The target is a bacterial OB-fold domain-containing protein.

Target sequence: MKAASFAISVALWLLSPALSQAQQPVPVTEAGQHVGQDVLVHGTVENVQLQQDGNLRISFTETNQPDGFSALIVKGTGLDADPRLTFLPKHEMQLQGKVEMDGGRPEIKVTSRDQIVKPPEWQK

Starting nanobody sequence: QVQLVETGGGLVQPGGSLKLSCAASGSTSSINGMGWYRQAPGKQRELVATMIRNGSTYSEDSVKGRFTISRDNAKNTVYLQMNSLKPEDTAVYYCNAFIYGPVSRQYWGQGTQVTVSS

The predicted pose of the binder on its target:
Amino acid sequence: MKAASFAISVALWLLSPALSQAQQPVPVTEAGQHVGQDVLVHGTVENVQLQQDGNLRISFTETNQPDGFSALIVKGTGLDADPRLTFLPKHEMQLQGKVEMDGGRPEIKVTSRDQIVKPPEWQK
Amino acid sequence: QVQLVETGGGLVQPGGSLKLSCAASGSTSSINGMGWYRQAPGKQRELVATMIRNGSTYSEDSVKGRFTISRDNAKNTVYLQMNSLKPEDTAVYYCNAFIYGPVSRQYWGQGTQVTVSS
């Protein structure tokens, strides 16, 4: 009986380097492999588009197909009304958050500016 | 190809009120949002308040509760109601219009001076 085996497995899980690996940038093309995980992703912004539901969708050049990774700025957070988002297209950004699936599309919901780790020229 | 015209600046005593207006003309149907920045002498320009087409707003903490942004859609005009004005609100206020999209687009007015002084 077998408590040592469970303890070893639990300890390894609790001491997992996943927190360290979660800090390593993941290209947006690989974000779908991390569903359920909080990761730092990087990619080149293609577009920022106001959706009919009021959210803003950030699309990336590397994943610009209908089921490709995107980021969704949630309406009403104040970030959705921030004109500095107009500086994102054509630039690389890094974004921290939990990858979720929405209708077959991996996405990160953005509710705080702190999730935008490397915005290009976040001025003006 | 958007032109912005600000009005409503002036001199006011601390505790007073002003209402700024910014009318947009030209190719306005694609504007996603409008708002206000300000720049005090020797300071960097800072965002004050904005409103996007769906009604969502943003305001800096230093002005929340005192400044209110509003919009008249029929006139393509945004307003900034400024109440309980303080000397630190003294600045040139610039209207801004912005368009989200694959190409960054922002438009600026010429600015209107607001001076809060005893």

All structures and outcomes here come from computation, and none has been measured in the lab.

The first mutant changes the binder's Thr50 to Phe, Ser56 to Lys and Ser104 to Asp (numbering runs sequentially along each chain). Thr50 hydrogen-bonds to the backbone of target Ala81 and rests on Pro83, while Ser56 bonds to target Asp80 and Ser104 to the backbone of target Thr86. For this binder, the trio is predicted to hinder binding severely. No reliable bound structure emerges. Replacing three small hydroxyl-bearing residues probably disrupts their bonds, but no single edit can be blamed.

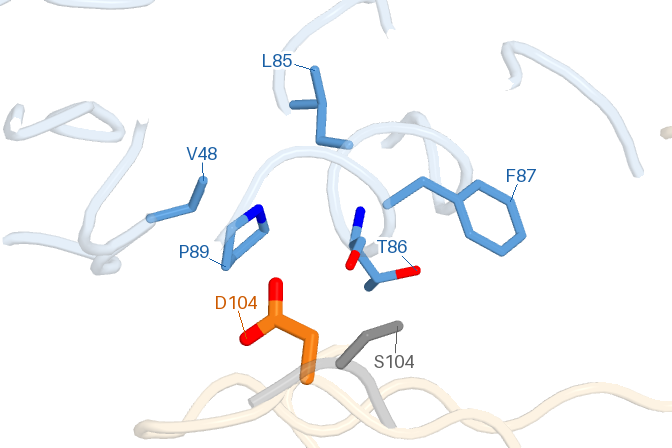
Ser104 to Asp, overlaid on the earlier pose near target Thr86 and Phe87, with the old side chain gray, the new one orange and target residues blue. Throughout, dashed lines are the polar contacts of just the one model drawn; the description keeps to bonds found in a majority of the models.

Next comes Gly101 to Pro in the binder's CDR3 loop, where glycine makes a backbone-to-backbone hydrogen bond with target Val48. With proline in place, the binder roughly matches the incumbent, the best design so far, in predicted binding. Proline cannot donate that bond, but its ring nestles against target Val48, Leu85, Thr86 and Pro89. Other contacts shift too, and gains seem to offset losses. The starting design stays.

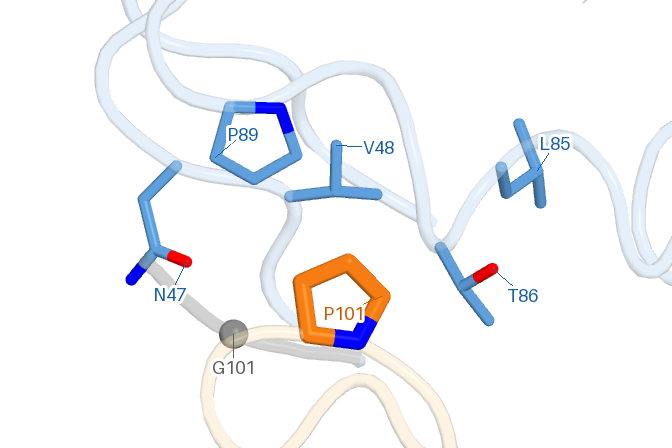
Gly101 to Pro beside target Val48, Leu85, Thr86 and Pro89.

Phe98 to Leu alters a CDR3 residue that lies against target Pro83 and Thr86. The edit weakens predicted binding. Leucine reaches both partners, but binder Thr50 and Tyr100 lose their hydrogen bonds to the target backbone, despite new contacts forming in CDR2. The broad aromatic ring may help seat the surrounding interface.

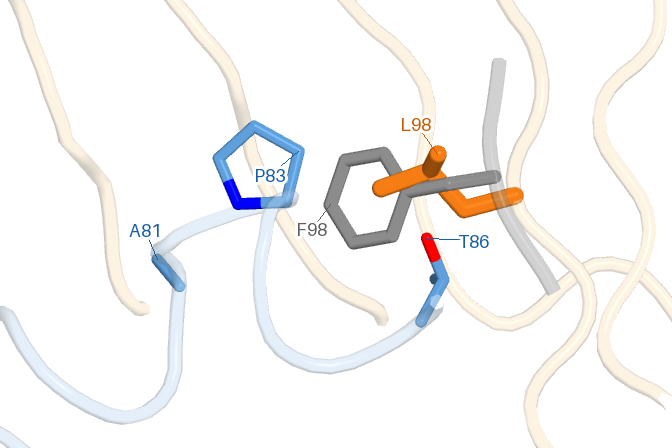
Phe98 to Leu with target Ala81, Pro83 and Thr86.

The next mutant pairs Tyr58 to Val with Ile99 to Leu. Tyr58, in CDR2, leans on target Gly78, and Ile99, in CDR3, only grazes target Thr86. With these edits, the modelled binder appears to hold the target less tightly. Val58 touches target Gly78 and Ala81, and Leu99 remains peripheral, so the contacts do not explain the decline.

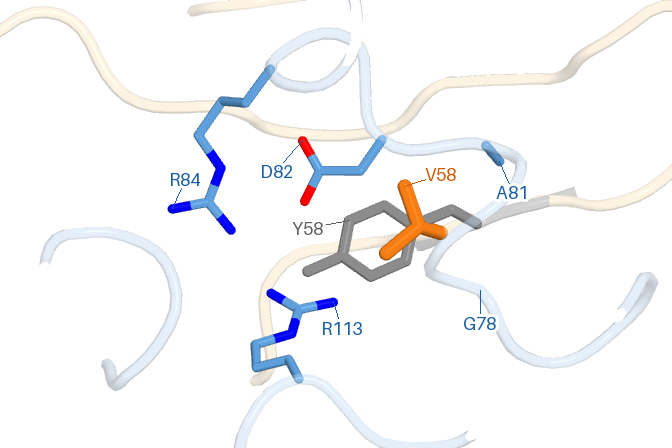
Tyr58 to Val near target Gly78, Ala81 and Arg84.

Ser56 to His, Phe98 to Tyr and Pro102 to Gln arrive together. On the target, the serine bonds to Asp80, the phenylalanine covers Pro83 and Thr86, and the proline meets Asn47. So edited, the binder is expected to bind far less readily. It cannot be placed with confidence, which leaves the cause open, although all three replacements are larger and crowding is plausible.

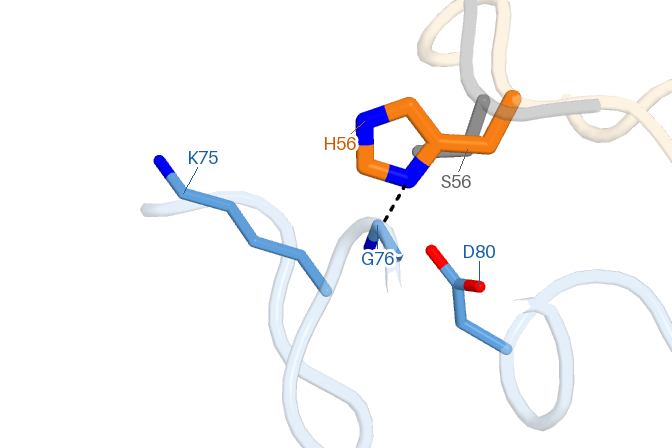
Ser56 to His alongside target Lys75, Gly76 and Asp80.

Two binder tyrosines change next: Tyr58 to His and Tyr100 to Glu. The first touches target Gly78, while the second sits among target Val48, Leu56, Leu85 and Thr86 and bonds to the backbone of Asp80. For this binder, the pair greatly hinders computed binding. There is no dependable pose to inspect. Burying a carboxylate in a largely hydrophobic pocket is usually costly, making Glu100 a suspect, though His58 may contribute.

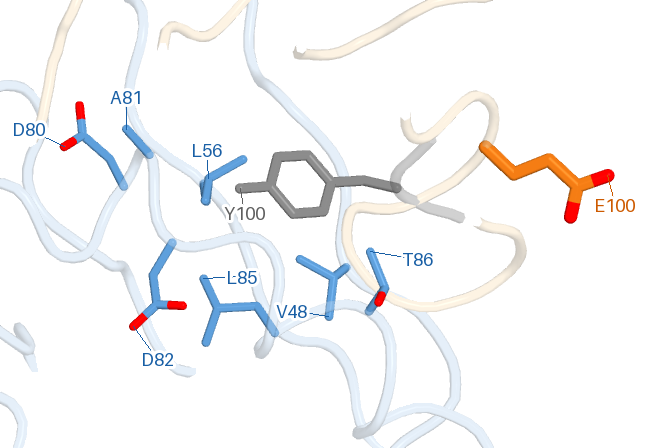
Tyr100 to Glu, overlaid on the earlier pose among target Val48, Leu56, Leu85 and Thr86.

Another mutant combines Ile52 to Phe, Val103 to Thr and Gln106 to Glu. Ile52 presses on target Asp80 and Ala81, Val103 brushes target Lys90, and Gln106 bonds to target Thr86 and the Pro83 backbone. With these in place, the binder is predicted to fall far short of the incumbent. Its position on the target is unresolved. Extra bulk at 52 could be responsible, as could the loss of a hydrogen-bond donor at 106.

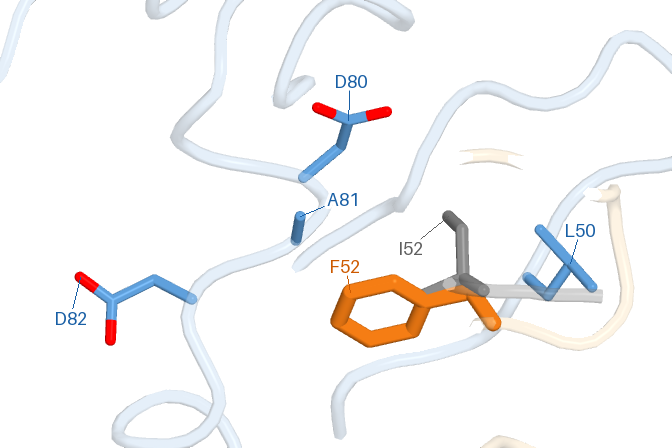
Ile52 to Phe near target Leu50, Asp80 and Ala81.

Val103 to Asn changes just the CDR3 residue that skims target Lys90. The edit improves predicted binding, and this mutant becomes the incumbent. Asn103 hydrogen-bonds to that lysine. Its amide oxygen offers the charged amino group a partner that valine cannot, which likely accounts for the gain.

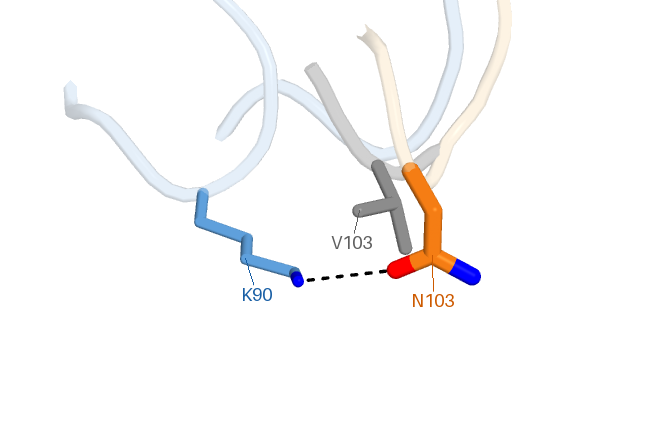
Val103 to Asn with target Lys90.

On that background, Gly101 to Ser adds a side chain where the binder's backbone pairs with target Val48. With serine, the binder appears in the model to bind less tightly. The backbone bond disappears, leaving only faint contact with target Val48 and Gln49. Binder Pro102 also loses target Asn47, and Asn103 lets go of target Lys90, suggesting that this stretch of the loop is displaced.

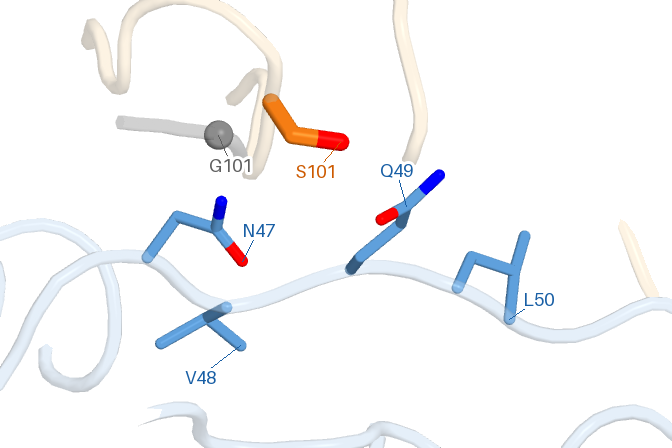
Gly101 to Ser beside target Asn47, Val48 and Gln49.

One position along, Pro102 to Ile replaces the ring that rests on target Asn47. Carrying isoleucine, the binder is expected to bind about as before, and the edit is not kept. Ile102 maintains the contact and adds a hydrogen bond from its own backbone to Asn47. Giving up proline's rigidity may cancel that benefit.

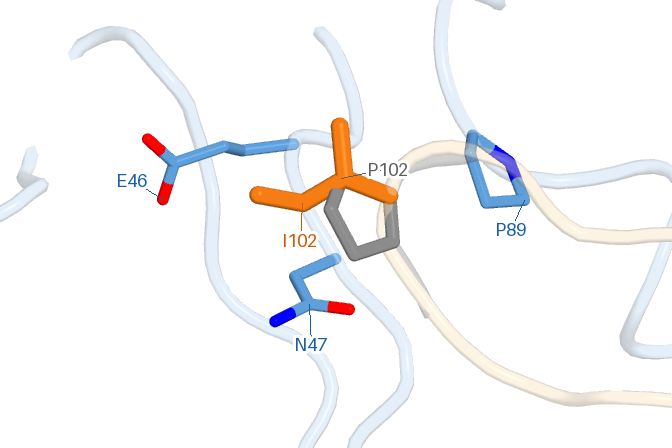
Pro102 to Ile near target Glu46, Asn47 and Pro89.

Three CDR3 neighbors now change: Pro102 to Gly, Asn103 to Val and Ser104 to Leu. Their respective target partners are Asn47, Lys90 and Thr86, the latter two through hydrogen bonds. For this binder, the combination is predicted to hinder binding sharply. Gly102 makes only glancing contacts, Val103 has no stable partner, and Leu104 lies against target Thr86 and Phe87 without serine's bond. Lost polar contacts and a floppier loop probably add up.

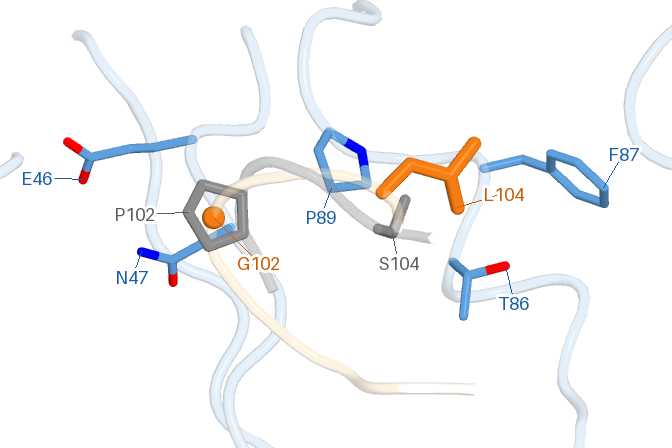
Pro102 to Gly and Ser104 to Leu with target Asn47, Thr86 and Phe87.

Also in CDR3 are Ile99 to Thr, Tyr100 to Phe and Gln106 to His. Ile99 hardly reaches target Thr86. Tyr100 fills the hydrophobic pocket and, in the incumbent, bonds to the backbones of target Asp80 and Asp82, while Gln106 bonds to target Pro83 and Thr86. With all three in place, the binder outperforms the incumbent in predicted binding, and the edits carry forward.

Phe100 retains the pocket contacts without the hydroxyl's bonds. His106 still bonds to target Thr86 and also touches Phe87, and Thr99 stays marginal. The ring at 100 seems to matter more than its hydroxyl, but the gain cannot be assigned to one edit.

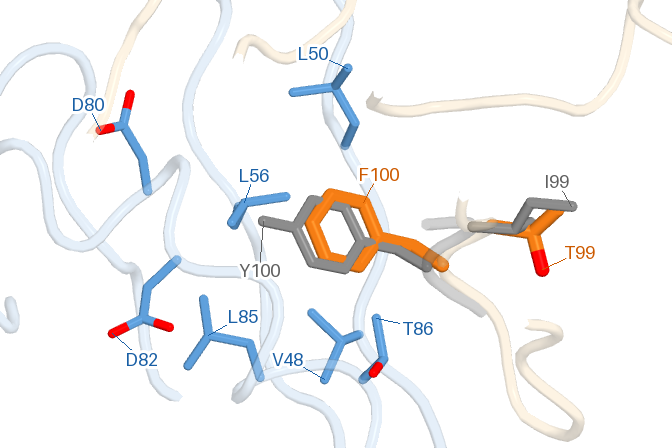
Tyr100 to Phe and Ile99 to Thr with target Val48, Leu56, Leu85 and Thr86.

Gly101 to Ala puts a methyl group on the residue whose backbone bonds to target Val48. With alanine, the modelled binder appears to bind far less tightly. As with serine, both that bond and the link from binder Asn103 to target Lys90 vanish. The loop probably needs glycine's small size or backbone freedom to make this pairing. Proline may have escaped a penalty because it supplied new packing instead.

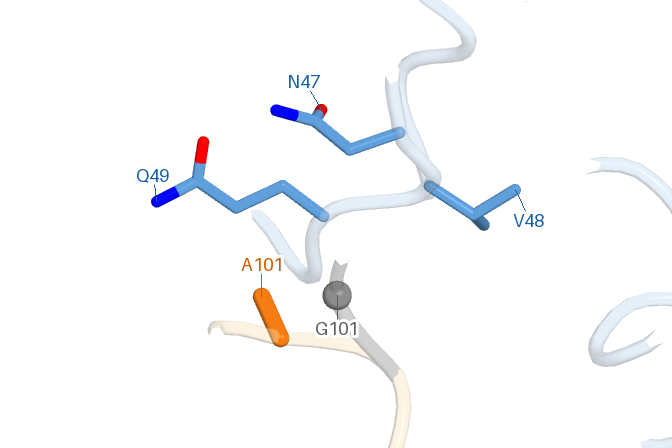
Gly101 to Ala next to target Asn47, Val48 and Gln49.

The following mutant joins Asn32 to Ala, in CDR1, with Phe98 to Val. Asn32 just skirts target Leu50, whereas Phe98 covers target Pro83 and Thr86. With both substitutions, the binder is predicted to engage far less readily. It adopts a different pose, with Val98 against target Thr86 and Pro89 and Ala32 lacking a consistent contact. This echoes the leucine result at 98, hinting that the ring helps orient the binder, although Ala32 could share the blame.

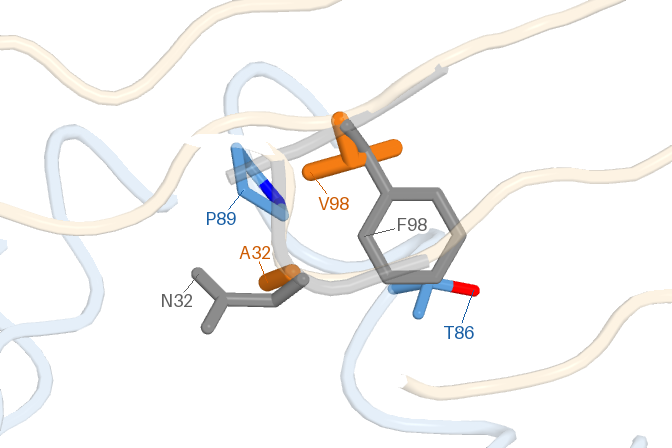
Phe98 to Val and Asn32 to Ala, with the old binder overlaid on the new pose and target Thr86 and Pro89 shown.

In CDR2, Arg53 to Thr accompanies Asn54 to Asp. Arg53 lightly touches target Leu50, while Asn54 rests on that leucine and bonds to the backbone of target Gly54. For this binder, the two edits hinder predicted binding. Thr53 remains at the fringe, but Asp54 sits close to target Asp80. Repulsion between the acids is a likely cause, perhaps compounded by removing arginine's positive charge.

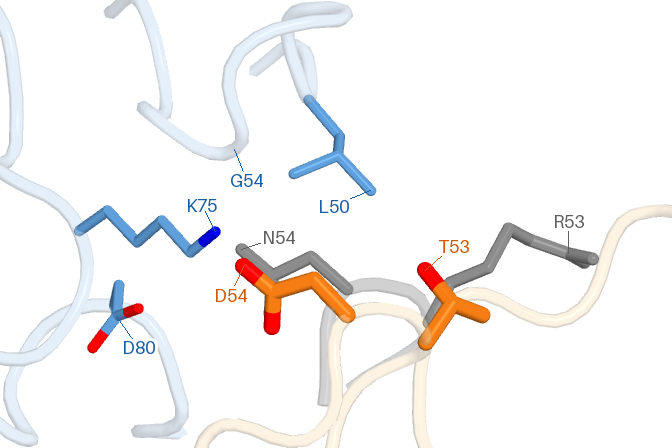
Asn54 to Asp and Arg53 to Thr near target Leu50, Gly54 and Asp80.

Asn54 to Thr is then paired with Pro102 to Ile. The binder's Asn54 contacts target Leu50 and Gly54, and in this incumbent Pro102 only grazes target Glu46, Asn47, Pro89 and Lys90. With both in place, the binder is computed to outperform the incumbent, and it takes over.

Thr54 fits against target Leu50 and Gly54 without bringing a charge near Asp80, while Ile102 again packs against and bonds to target Asn47. Isoleucine alone was neutral earlier, which points toward threonine, but the background has since changed and either edit could contribute.

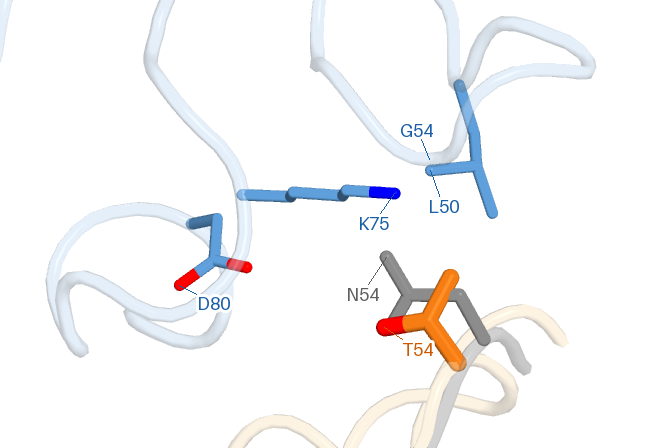
Asn54 to Thr with target Leu50, Gly54, Lys75 and Asp80.

Thr50 to Ile and Ile52 to Glu both alter CDR2. Thr50 bonds to the backbone of target Ala81 and touches Pro83, and Ile52 lies over target Asp80 and Ala81. Together the edits weaken predicted binding drastically. No trustworthy complex results, but the chemistry suggests two problems: isoleucine lacks threonine's hydroxyl, and glutamate would bring a negative charge toward target Asp80.

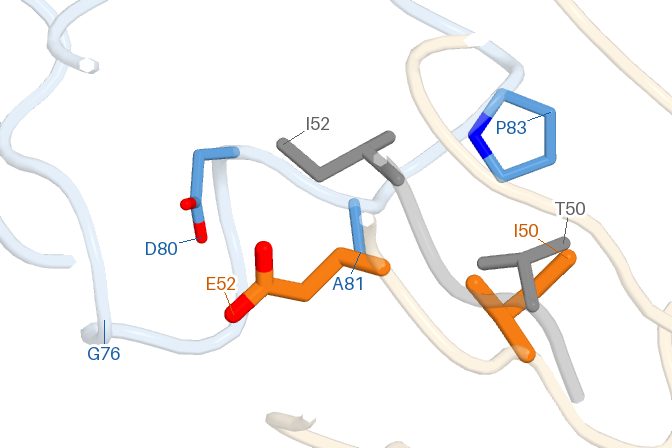
Thr50 to Ile and Ile52 to Glu near target Asp80, Ala81 and Pro83.

The best design overall therefore carries Asn54 to Thr, Ile99 to Thr, Tyr100 to Phe, Pro102 to Ile, Val103 to Asn and Gln106 to His. It is predicted to bind far better than the starting nanobody, and its interface is modelled with confidence.

Final sequence: QVQLVETGGGLVQPGGSLKLSCAASGSTSSINGMGWYRQAPGKQRELVATMIRTGSTYSEDSVKGRFTISRDNAKNTVYLQMNSLKPEDTAVYYCNAFTFGINSRHYWGQGTQVTVSS

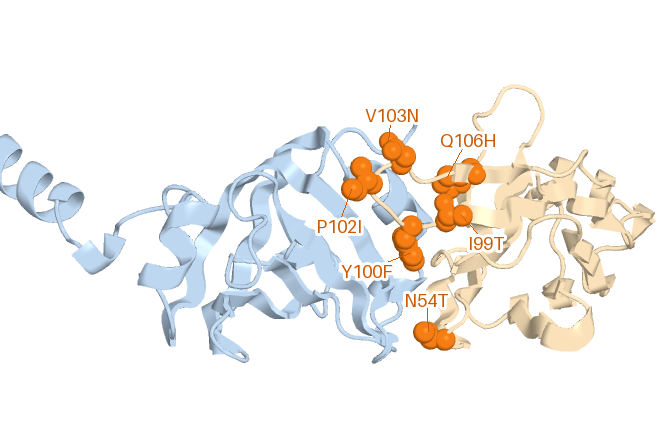
The whole final complex, with the target pale blue, the binder pale orange and side chains that differ from the start as orange spheres.

Against this target, the predictions favor an aromatic center in CDR3: binder Phe98 over target Pro83 and Thr86, and Phe100 in the pocket around target Val48 and Leu56, where tyrosine also fits. They favor glycine at 101 for backbone pairing with target Val48, with proline the only tolerated substitute tried. Further along the binder, isoleucine or proline at 102 meets target Asn47, Asn103 offers a hydrogen-bond acceptor to target Lys90, and polar Ser104 and His106 bond to target Thr86.

In CDR2, the favored contact residues are uncharged and mostly compact. Binder Thr50, Ile52 and Ser56 fit around target Asp80 and Ala81, Thr54 lies against target Leu50, and Tyr58 covers target Gly78. The evidence here is less direct, since these positions only changed in combinations. The framework contributes in the final model too, with binder Leu47 on target Pro83 and binder Glu60 forming a salt bridge with target Arg84.

The predictions argue against alanine or serine at binder position 101 and smaller aliphatic residues at 98. More tentatively, they disfavor acids in the hydrophobic pocket or near target Asp80, and bulky replacements for the binder's small hydrogen-bonding residues at 50, 56 and 104.